# Exploring an antibody interface with SoxS

The target was the regulatory protein SoxS from Rhodobacterales: MHLLKPLIFAASVSVLAAGTDHAVAEPQLIMVDQPGCIYCERWEAEIGPAYPKTAEGQFAPLLRADLREGPPDGVSYARRVTFTPTFILIEDGTELARLDGYPGEDFFWPLLTRLLTENTDFASQKPAETVQN

The starting antibody Fv, with its heavy (HC) and light (LC) chains each numbered sequentially, was: VH: EVQLQESGPSLVKPSQTLSLTCSVTGDFIRFTEWSWIRKFPGNKLEYMGYIDGAGDTSYHPSLKSRISITRDTSKNQYYLQLNSVTTEDTATYYCARYIGDYWGQGTSVTVSS VL: DIVLTQSPATLSVTPGDSVSLSCRASQSVKKYLHWYQQKSHESPRLLIKYAKFRGSGIPSRFSGSGSGTDFTLSINSVETEDFGMYFCQQTVDDSRTFGGGTKLEIK

Modelled complex:
């Protein structure tokens, strides 16, 4: 009887736009660099190999961008980038925060973790807060 | 825990320079953006300017001729100077990190003879 | 300067009500629009940044929407702690203008 209709709107299929979970653009970390940037080279040596294997790096995968070429397609920076390296936390194409420069290996990780926990749903390894009496 | 604290005079005479200090603990000022904002009587907020991790500044256009924001990264402090003040500069002055994810408590400044 | 017009100026509600606060810009600010709460005798607190992203520790009953010139802060089921002043701010240009505020008060 009514097979018809709606063909249901297979159409409705378009509705699959409901893939909202997929539209949650995972956070990304943009490293803005340029040729000859010595501190960019230090970051690549000291952090780069480990970054994709860390909880931070898996949560906010790295994307490299060139200073002169401007933001990647679909990305907006909150203000101009004037030096390198600059690290920009992006979600859904929008800058949420940035770290102005590479502070060295010992400080990069805690500053990155703070950037993530303050601006996203990233769950860092935190102390047991329930024991504080 | 990031904390910001304003300090400076509570009374300044017209035509003088207002100088305020923001002391920051729990973060390093050299790697983020730091702002000054003020609140006038009557609950009007005005953004004044920022200094970023590179030491570059940006100022509200109406203040450019008389504002200066500077920093001392070794003391983890940044500063506001506002020249040639008038009674219209009477306000509560706040320091804030970035777009205000952390604020100081505010310091009340009266410009009066 | 970009002007932000907030409406209503005052909104009187009973706890448990859901409300919407409006911020309208005189020209496009894209998504560079932020919302703050300020209670009596307190410093401002960031609620929403970049139109829709909640600040750290902000309850999920607060949400933001809009882009361009029309922005909304929504509070689902207002709680007694939510009463106070609400401000929007644009950061698309150097003036980084604030709106005039909306007072949320108990009915």
């Amino acid at each position: 009887m009514h097979l018809l209709k709606p063909l249901i709107f297979a159409a409705s299929v378009s509705v699959l736009a409901a893939g909202t979970d997929h539209a949650v653009a995972e956070p990304q970390l943009i490293m803005v660099d340029q040729p000859g940037c010595i501190y960019c080279e230090r970051w690549e040596a000291e952090i780069g190999p480990a970054y994709p294997k860390t909880a931070e790096g898996q949560f906010a995968p790295l994307l490299r961008a060139d200073l002169r070429e401007g933001p990647p397609d679909g990305v907006s920076y909150a203000r101009r980038v004037t030096f390198t390296p600059t690290f920009i936390l992006i979600e859904d194409g929008t800058e949420l925060a940035r770290l102005d420069g590479y502070p060295g290996e010992d400080f990069f990780w805690p500053l990155l973790t703070r950037l993530l926990t303050e601006n996203t749903d990233f769950a860092s390894q935190k102390p047991a807060e329930t024991v504080q009496n | 825990e990031v904390q910001l604290q304003e300090s400076g005079p509570s009374l300044v005479k017209p035509s003088q320079t207002l100088s305020l200090t923001c002391s920051v603990t729990g973060d390093f000022i050299r790697f983020t953006e730091w702002s000054w904002i003020r609140k006038f009587p009557g609950n009007k907020l005005e953004y004044m300017g920022y200094i970023d991790g590179a030491g570059d500044t940006s100022y509200h256009p109406s203040l450019k001729s008389r504002i200066s924001i500077t920093r001392d990264t070794s003391k983890n402090q940044y500063y506001l100077q506002l020249n040639s003040v008038t009674t219209e500069d009477t306000a509560t002055y706040y320091c804030a990190r970035y777009i205000g994810d952390y604020w100081g408590q505010g310091t009340s400044v009266t410009v009066s003879s | 300067d970009i002007v932000l017009t907030q409406s209503p100026a005052t909104l009187s509600v009973t706890p448990g009500d859901s409300v919407s606060l409006s911020c309208r810009a005189s020209q496009s600010v894209k998504k560079y629009l932020h919302w703050y709460q300020q209670k009596s005798h307190e410093s401002p607190r960031l609620l929403i940044k970049y139109a829709k992203f909640r600040g750290s520790g902000i309850p999920s009953r607060f949400s933001g929407s809009g882009s361009g010139t029309d922005f909304t802060l929504s509070i689902n089921s207002v709680e007694t702690e939510d009463f106070g002043m609400y401000f929007c701010q644009q950061t698309v240009d150097d003036s980084r203008t604030f709106g005039g505020g909306t007072k949320l008060e108990i009915k």

All structures here were computer models, and every effect on binding was predicted from their interfaces, not measured.

## 1. HC Thr32

We began in the first heavy-chain binding loop, CDR-H1, with arginine in place of HC Thr32. The threonine only grazed the target's Arg98 and Asp100.

The variant came out ahead in the prediction and became the working design. Arginine brushed a wider patch of the target, adding Leu99, Leu111, Arg114 and Leu115, while HC Tyr102 settled against target Glu118. Longer reach may have helped, though none of the arginine's contacts was firm.

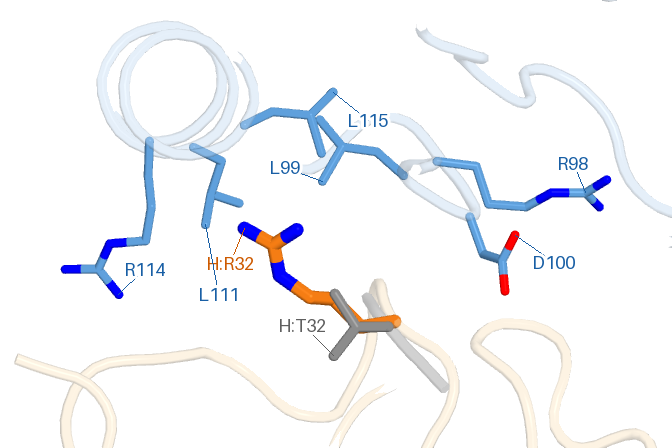
Arginine (orange) in place of HC Thr32 (gray), with target residues in blue, including Leu99, Leu111, Arg114 and Leu115. Throughout, dashed lines are the polar contacts of just the one model drawn; only those that persist from model to model count as bonds in the text.

## 2. HC Glu33

One position along, we had isoleucine in place of HC Glu33, which formed a salt bridge with target Arg79.

Predicted binding was far weaker, and the variant could not be placed on the target with confidence. Isoleucine has no charge to offer an arginine, so the likely cost was the missing ion pair.

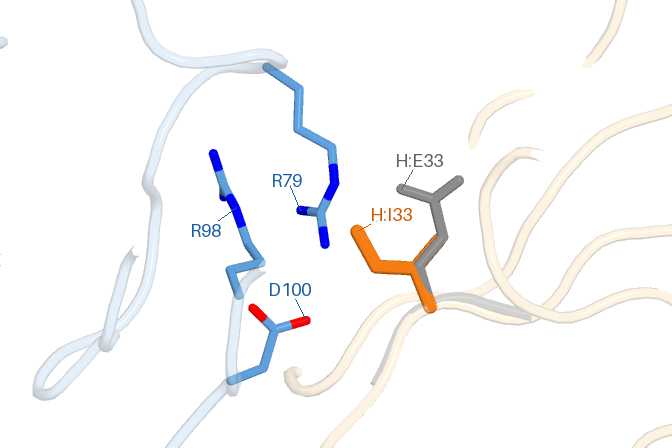
Isoleucine in place of HC Glu33, overlaid on the earlier design's pose, with target Arg79, Arg98 and Asp100.

## 3. LC Phe53

Over in CDR-L2, this trial put tryptophan in place of LC Phe53. The phenylalanine lay against the target's Glu91, Thr94 and Leu96, all strand residues.

The modelled interface deteriorated sharply. Tryptophan kept Glu91 and Leu96 but lost Thr94, which suggests that the larger ring could not sit against all three.

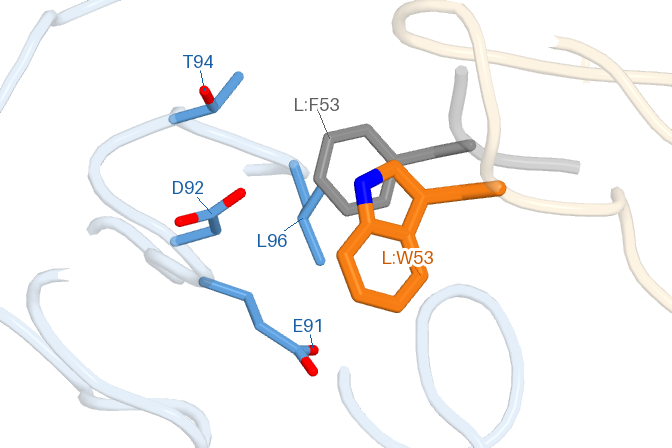
Tryptophan in place of LC Phe53, with target Glu91, Asp92, Thr94 and Leu96.

## 4. HC Asp27

Back in CDR-H1 came tryptophan in place of HC Asp27. The aspartate had formed a salt bridge with target Arg114 in the starting model, though in the working design it just skimmed that residue and Leu111.

This variant fell far behind in the prediction, and no reliable pose emerged. The change both removed a negative charge near Arg114 and added a great deal of bulk, so either could have been responsible.

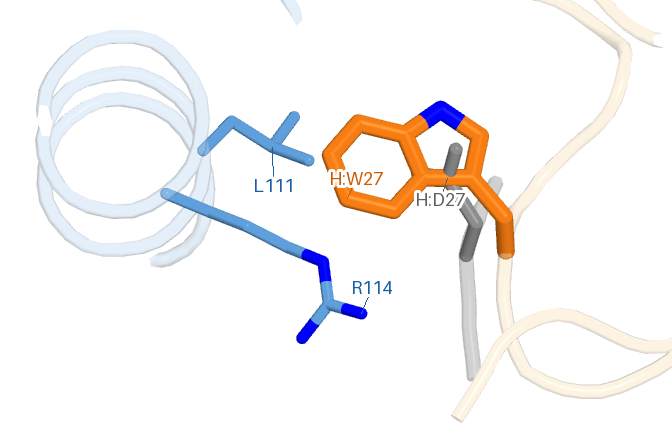
Tryptophan in place of HC Asp27, beside target Leu111 and Arg114.

## 5. HC Asp27

What about methionine in place of HC Asp27, at the same light contact with target Leu111 and Arg114?

It was predicted to bind much more weakly, again with an uncertain pose. Methionine is slimmer and more flexible than tryptophan, so ring bulk alone was an unlikely explanation. Both results pointed toward a need for a short, acidic side chain near Arg114.

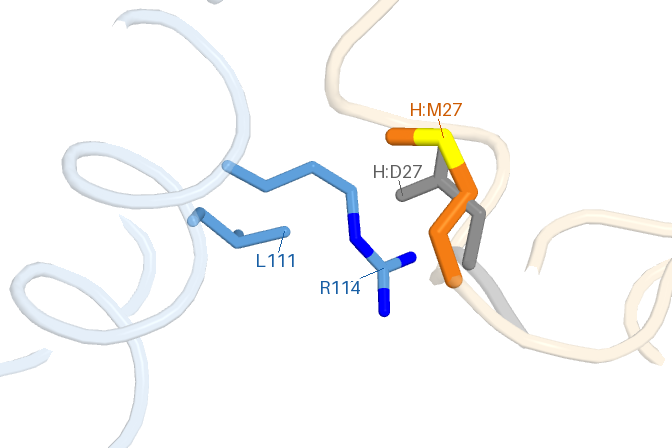
Methionine in place of HC Asp27, superimposed on the earlier design's pose, near target Leu111 and Arg114.

## 6. HC Tyr98

We moved to CDR-H3, with arginine in place of HC Tyr98, whose ring rested on target Ala97.

Predicted binding was stronger, and the working design now carried arginines at HC 32 and HC 98. The new side chain kept the Ala97 contact and hydrogen-bonded to the backbone of target Leu96. That bond plausibly helped, even as HC Tyr102 lost its packing against target Glu118.

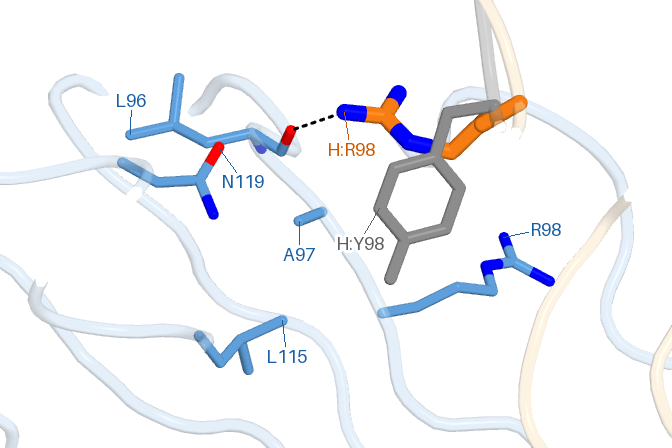
Arginine in place of HC Tyr98, with target residues including Leu96, Ala97 and Asn119.

## 7. HC Phe28

Next was valine in place of HC Phe28, a CDR-H1 ring that packed against Phe107 on a target helix.

The prediction hardly moved, and we kept the phenylalanine. Valine made no consistent contact with the target. Two aromatic rings together can look important, but this pair apparently contributed little.

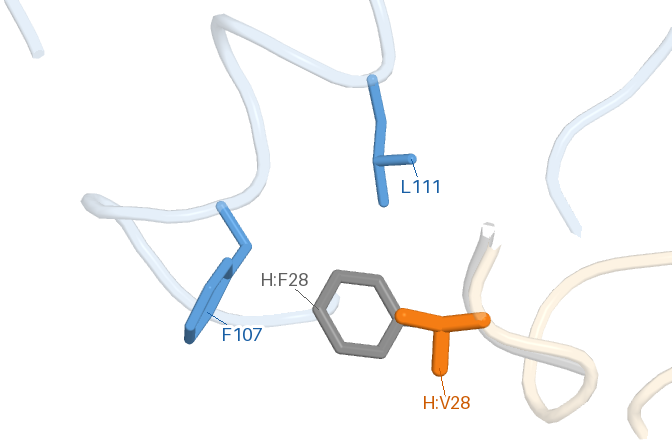
Valine in place of HC Phe28, with target Phe107 and Leu111.

## 8. HC Arg98

Then came a charge reversal, aspartate in place of HC Arg98. The arginine had been touching target Ala97 and bonding to the backbone of target Leu96.

The change was predicted to stabilize the complex, and it joined HC Arg32 in the working design. Aspartate itself scarcely reached Ala97, so we have to look at its surroundings. HC Arg32 now packed on target Leu99, formed a salt bridge with target Glu118, and no longer sat close to the like-charged target Arg114. LC Lys31 also gained a hydrogen bond to the backbone of target Gly93.

Since arginine had beaten tyrosine and aspartate had beaten arginine, no simple charge preference explained this position. Aspartate may have acted indirectly, letting HC Arg32 settle more favorably.

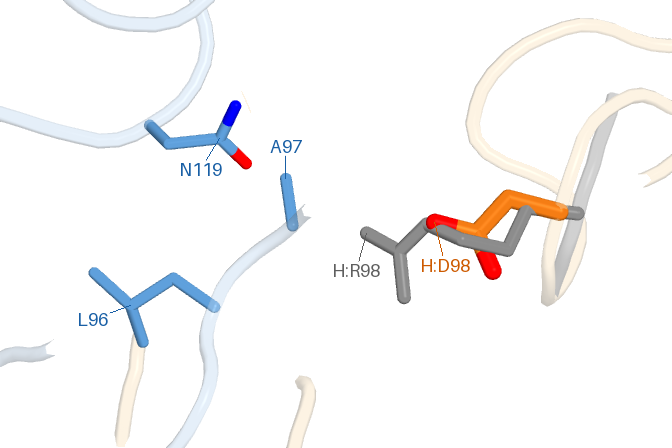
Aspartate in place of HC Arg98, with target Leu96, Ala97 and Asn119.

## 9. HC Arg97

Next door, we had histidine in place of HC Arg97. This arginine formed a salt bridge with target Glu118, while also lying near the positive target Arg114.

The change was predicted to destabilize the complex severely. Histidine, shorter and mostly neutral, found no lasting partner. HC Arg32 lost its packing on target Leu99 and was again close to Arg114, and HC Arg30 lost a hydrogen bond to the backbone of target Asp100. The bridge to Glu118 probably outweighed the nearby repulsion and may have steadied CDR-H1 too.

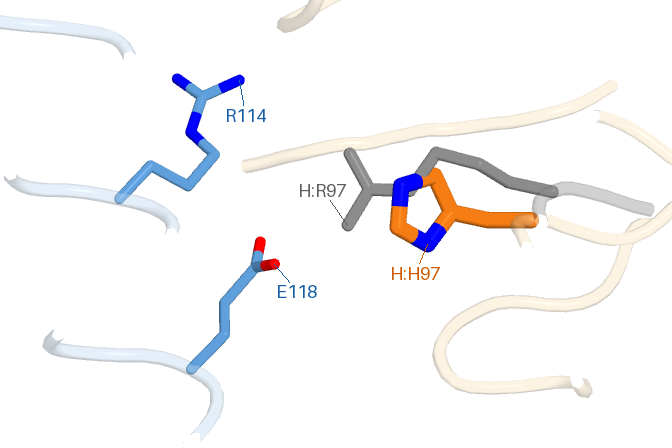
Histidine in place of HC Arg97, with target Arg114 and Glu118.

## 10. LC Phe53

This trial put leucine in place of LC Phe53, the ring spanning target Glu91, Thr94 and Leu96.

Predicted binding was much weaker. Leucine held only Leu96, and HC Arg32 and HC Tyr102 each lost a contact. Gains elsewhere, including a salt bridge from LC Lys31 to target Asp92, did not compensate. Being hydrophobic was apparently not enough here, since leucine lacks the broad, flat face of a ring.

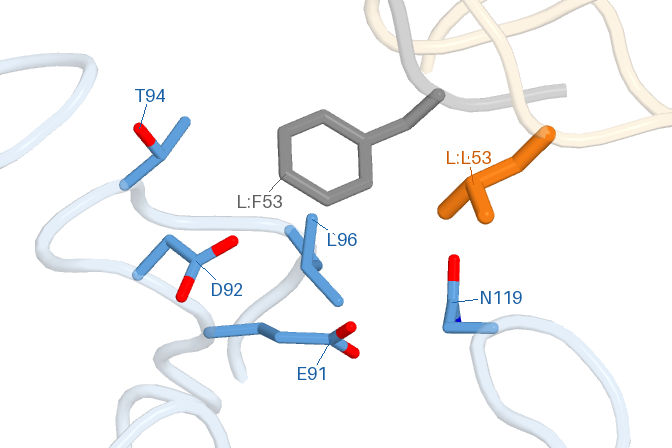
Leucine in place of LC Phe53, with target residues including Glu91, Thr94 and Leu96.

## 11. HC Gly26

At the start of CDR-H1 came isoleucine in place of HC Gly26, whose backbone hydrogen-bonded to target Arg114.

The two designs came out about level in the prediction, so glycine stayed. Isoleucine only brushed Arg114, but HC Arg97 was no longer close to that positive charge. A lost bond and an eased repulsion may have cancelled out.

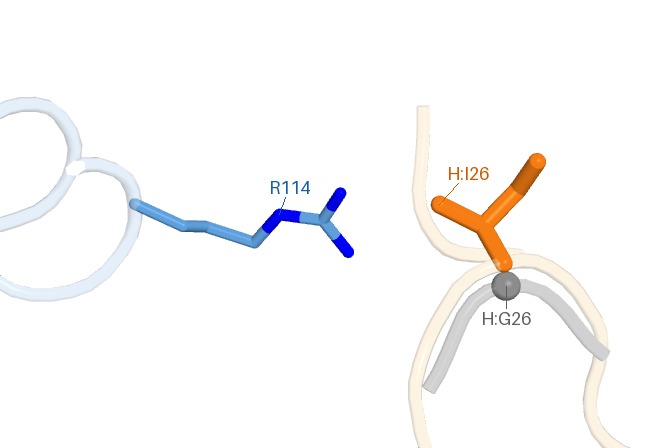
Isoleucine in place of HC Gly26, beside target Arg114.

## 12. HC Arg32

We then had asparagine in place of HC Arg32, which by now packed on target Leu99 and paired with target Glu118.

This variant was predicted to bind more weakly. Asparagine merely grazed the target's Arg98 and Asp100, just as threonine had, although HC Phe31 picked up packing on Leu99. With both short, neutral residues behind arginine, the position seemed to reward length, positive charge, or both.

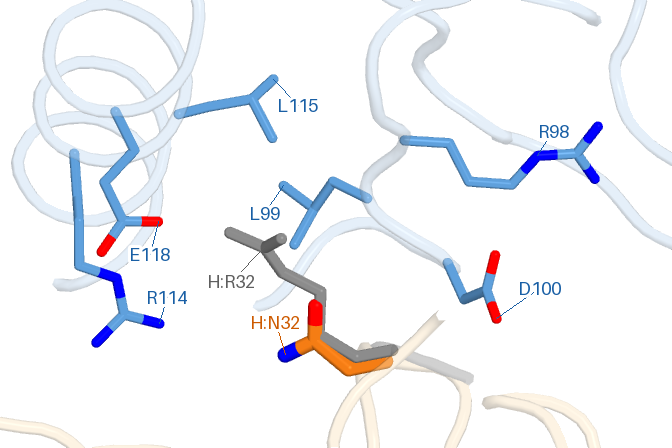
Asparagine in place of HC Arg32, with target residues including Arg98, Leu99, Asp100 and Glu118.

## 13. HC Arg30

Nearby came aspartate in place of HC Arg30, which donated a hydrogen bond to the backbone of target Asp100.

Predicted binding was essentially unchanged, and the arginine remained. The new aspartate made only a glancing contact with Asp100. The hydrogen bond appeared dispensable, perhaps because HC Phe31 and HC Gly53 also bonded to that target residue.

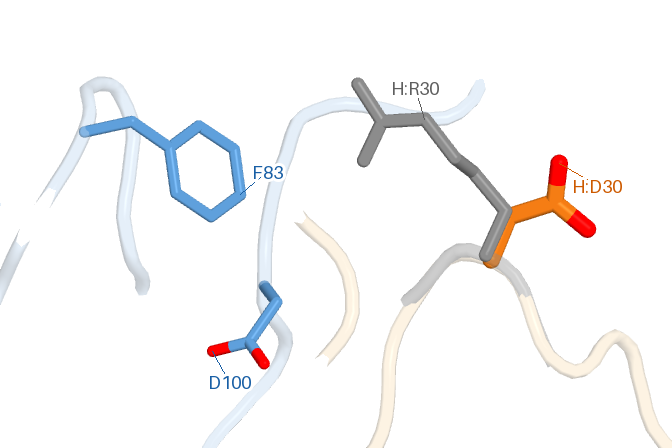
Aspartate in place of HC Arg30, with target Phe83 and Asp100.

## 14. LC Asp93

In CDR-L3, we had threonine in place of LC Asp93, which had no regular contact with the target.

The modelled interface neither improved nor deteriorated appreciably, and the working design stood. Threonine did not engage the target either, so the position was probably too remote to matter.

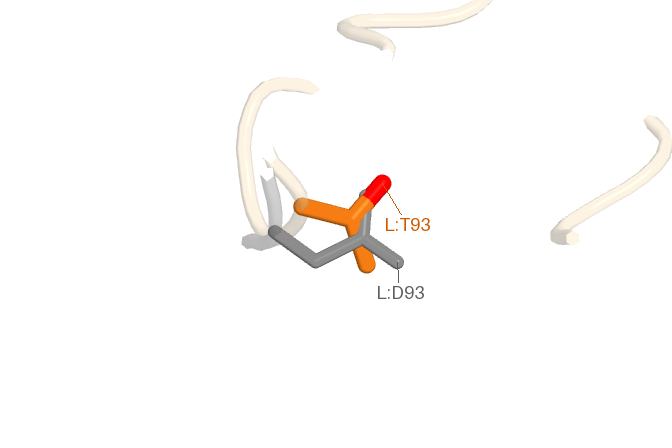
Threonine in place of LC Asp93, with no target residue near enough to be drawn.

## 15. HC Tyr102

This change was asparagine in place of HC Tyr102, a CDR-H3 residue that hydrogen-bonded to target Glu118.

The prediction stayed about where it was, and we retained tyrosine. Yet asparagine made no stable contact, and HC Arg32 lost both its Leu99 packing and its Glu118 salt bridge. The contacts did not explain this tolerance, which cautions us against crediting any single bond made by HC Arg32.

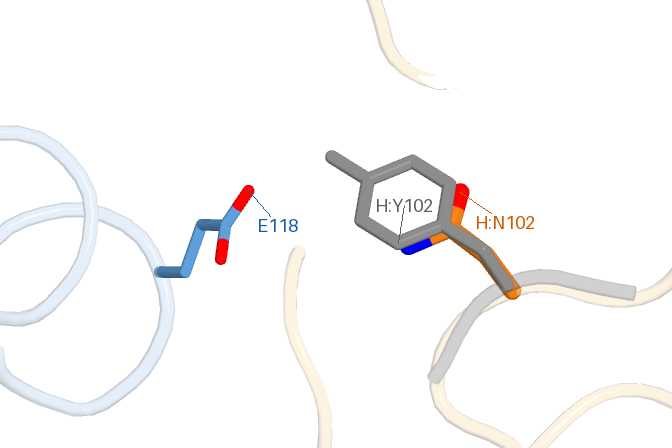
Asparagine in place of HC Tyr102, with target Glu118.

## 16. LC Phe53

We returned to tryptophan in place of LC Phe53, now with aspartate at HC 98. The phenylalanine still covered target Glu91, Thr94 and Leu96.

The variant came out behind in the prediction, though less dramatically than in trial 3. Tryptophan packed on Glu91 and Leu96 and added target Asp92, but again missed Thr94. Every replacement here had lost that contact, suggesting that phenylalanine's size and shape suited the patch.

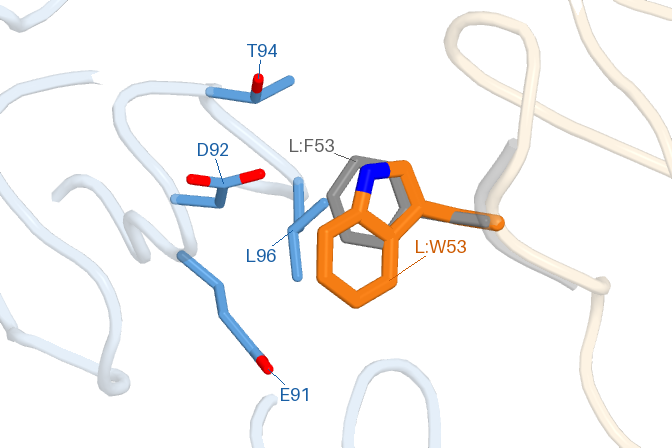
Tryptophan in place of LC Phe53, shown against target Glu91, Asp92, Thr94 and Leu96.

## What the predictions favored

The best design was the one from trial 8, with arginine in place of HC Thr32 and aspartate in place of the original HC Tyr98. Its modelled pose was confident, and it was predicted to bind far more tightly than the starting antibody.

Its sequence was: VH: EVQLQESGPSLVKPSQTLSLTCSVTGDFIRFREWSWIRKFPGNKLEYMGYIDGAGDTSYHPSLKSRISITRDTSKNQYYLQLNSVTTEDTATYYCARDIGDYWGQGTSVTVSS VL: DIVLTQSPATLSVTPGDSVSLSCRASQSVKKYLHWYQQKSHESPRLLIKYAKFRGSGIPSRFSGSGSGTDFTLSINSVETEDFGMYFCQQTVDDSRTFGGGTKLEIK

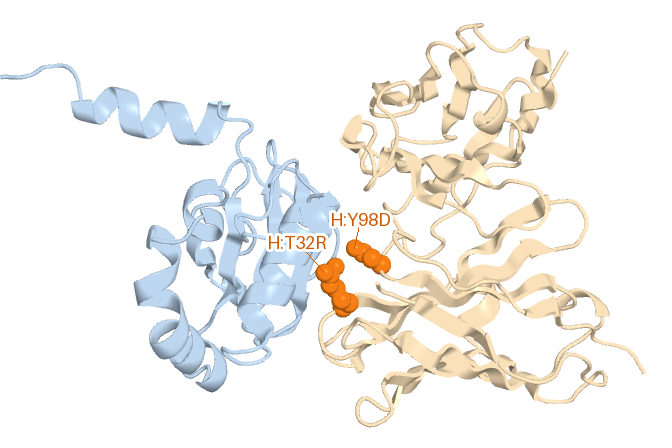
The whole final complex, with the target pale blue, the binder pale orange, and the changed side chains at HC 32 and HC 98 as orange spheres.

So what did SoxS want from a binder? The predictions favored complementary charges at three sites: an acid at HC 33 for target Arg79, a short acid at HC 27 for target Arg114, and arginine at HC 97 for target Glu118. They also favored phenylalanine at LC 53, lying across target Glu91, Thr94 and Leu96. The gains came from a long, basic side chain at HC 32, reaching toward target Leu99 and Glu118, and from aspartate at HC 98, whose benefit seemed indirect.

HC 26, 28, 30 and 102 and LC 93 each tolerated the one replacement tried. What the predictions advised against was trading the acids at HC 27 and 33 for hydrophobic residues, putting shorter, neutral side chains at HC 32 or 97, and making the side chain at LC 53 either bulkier or non-aromatic.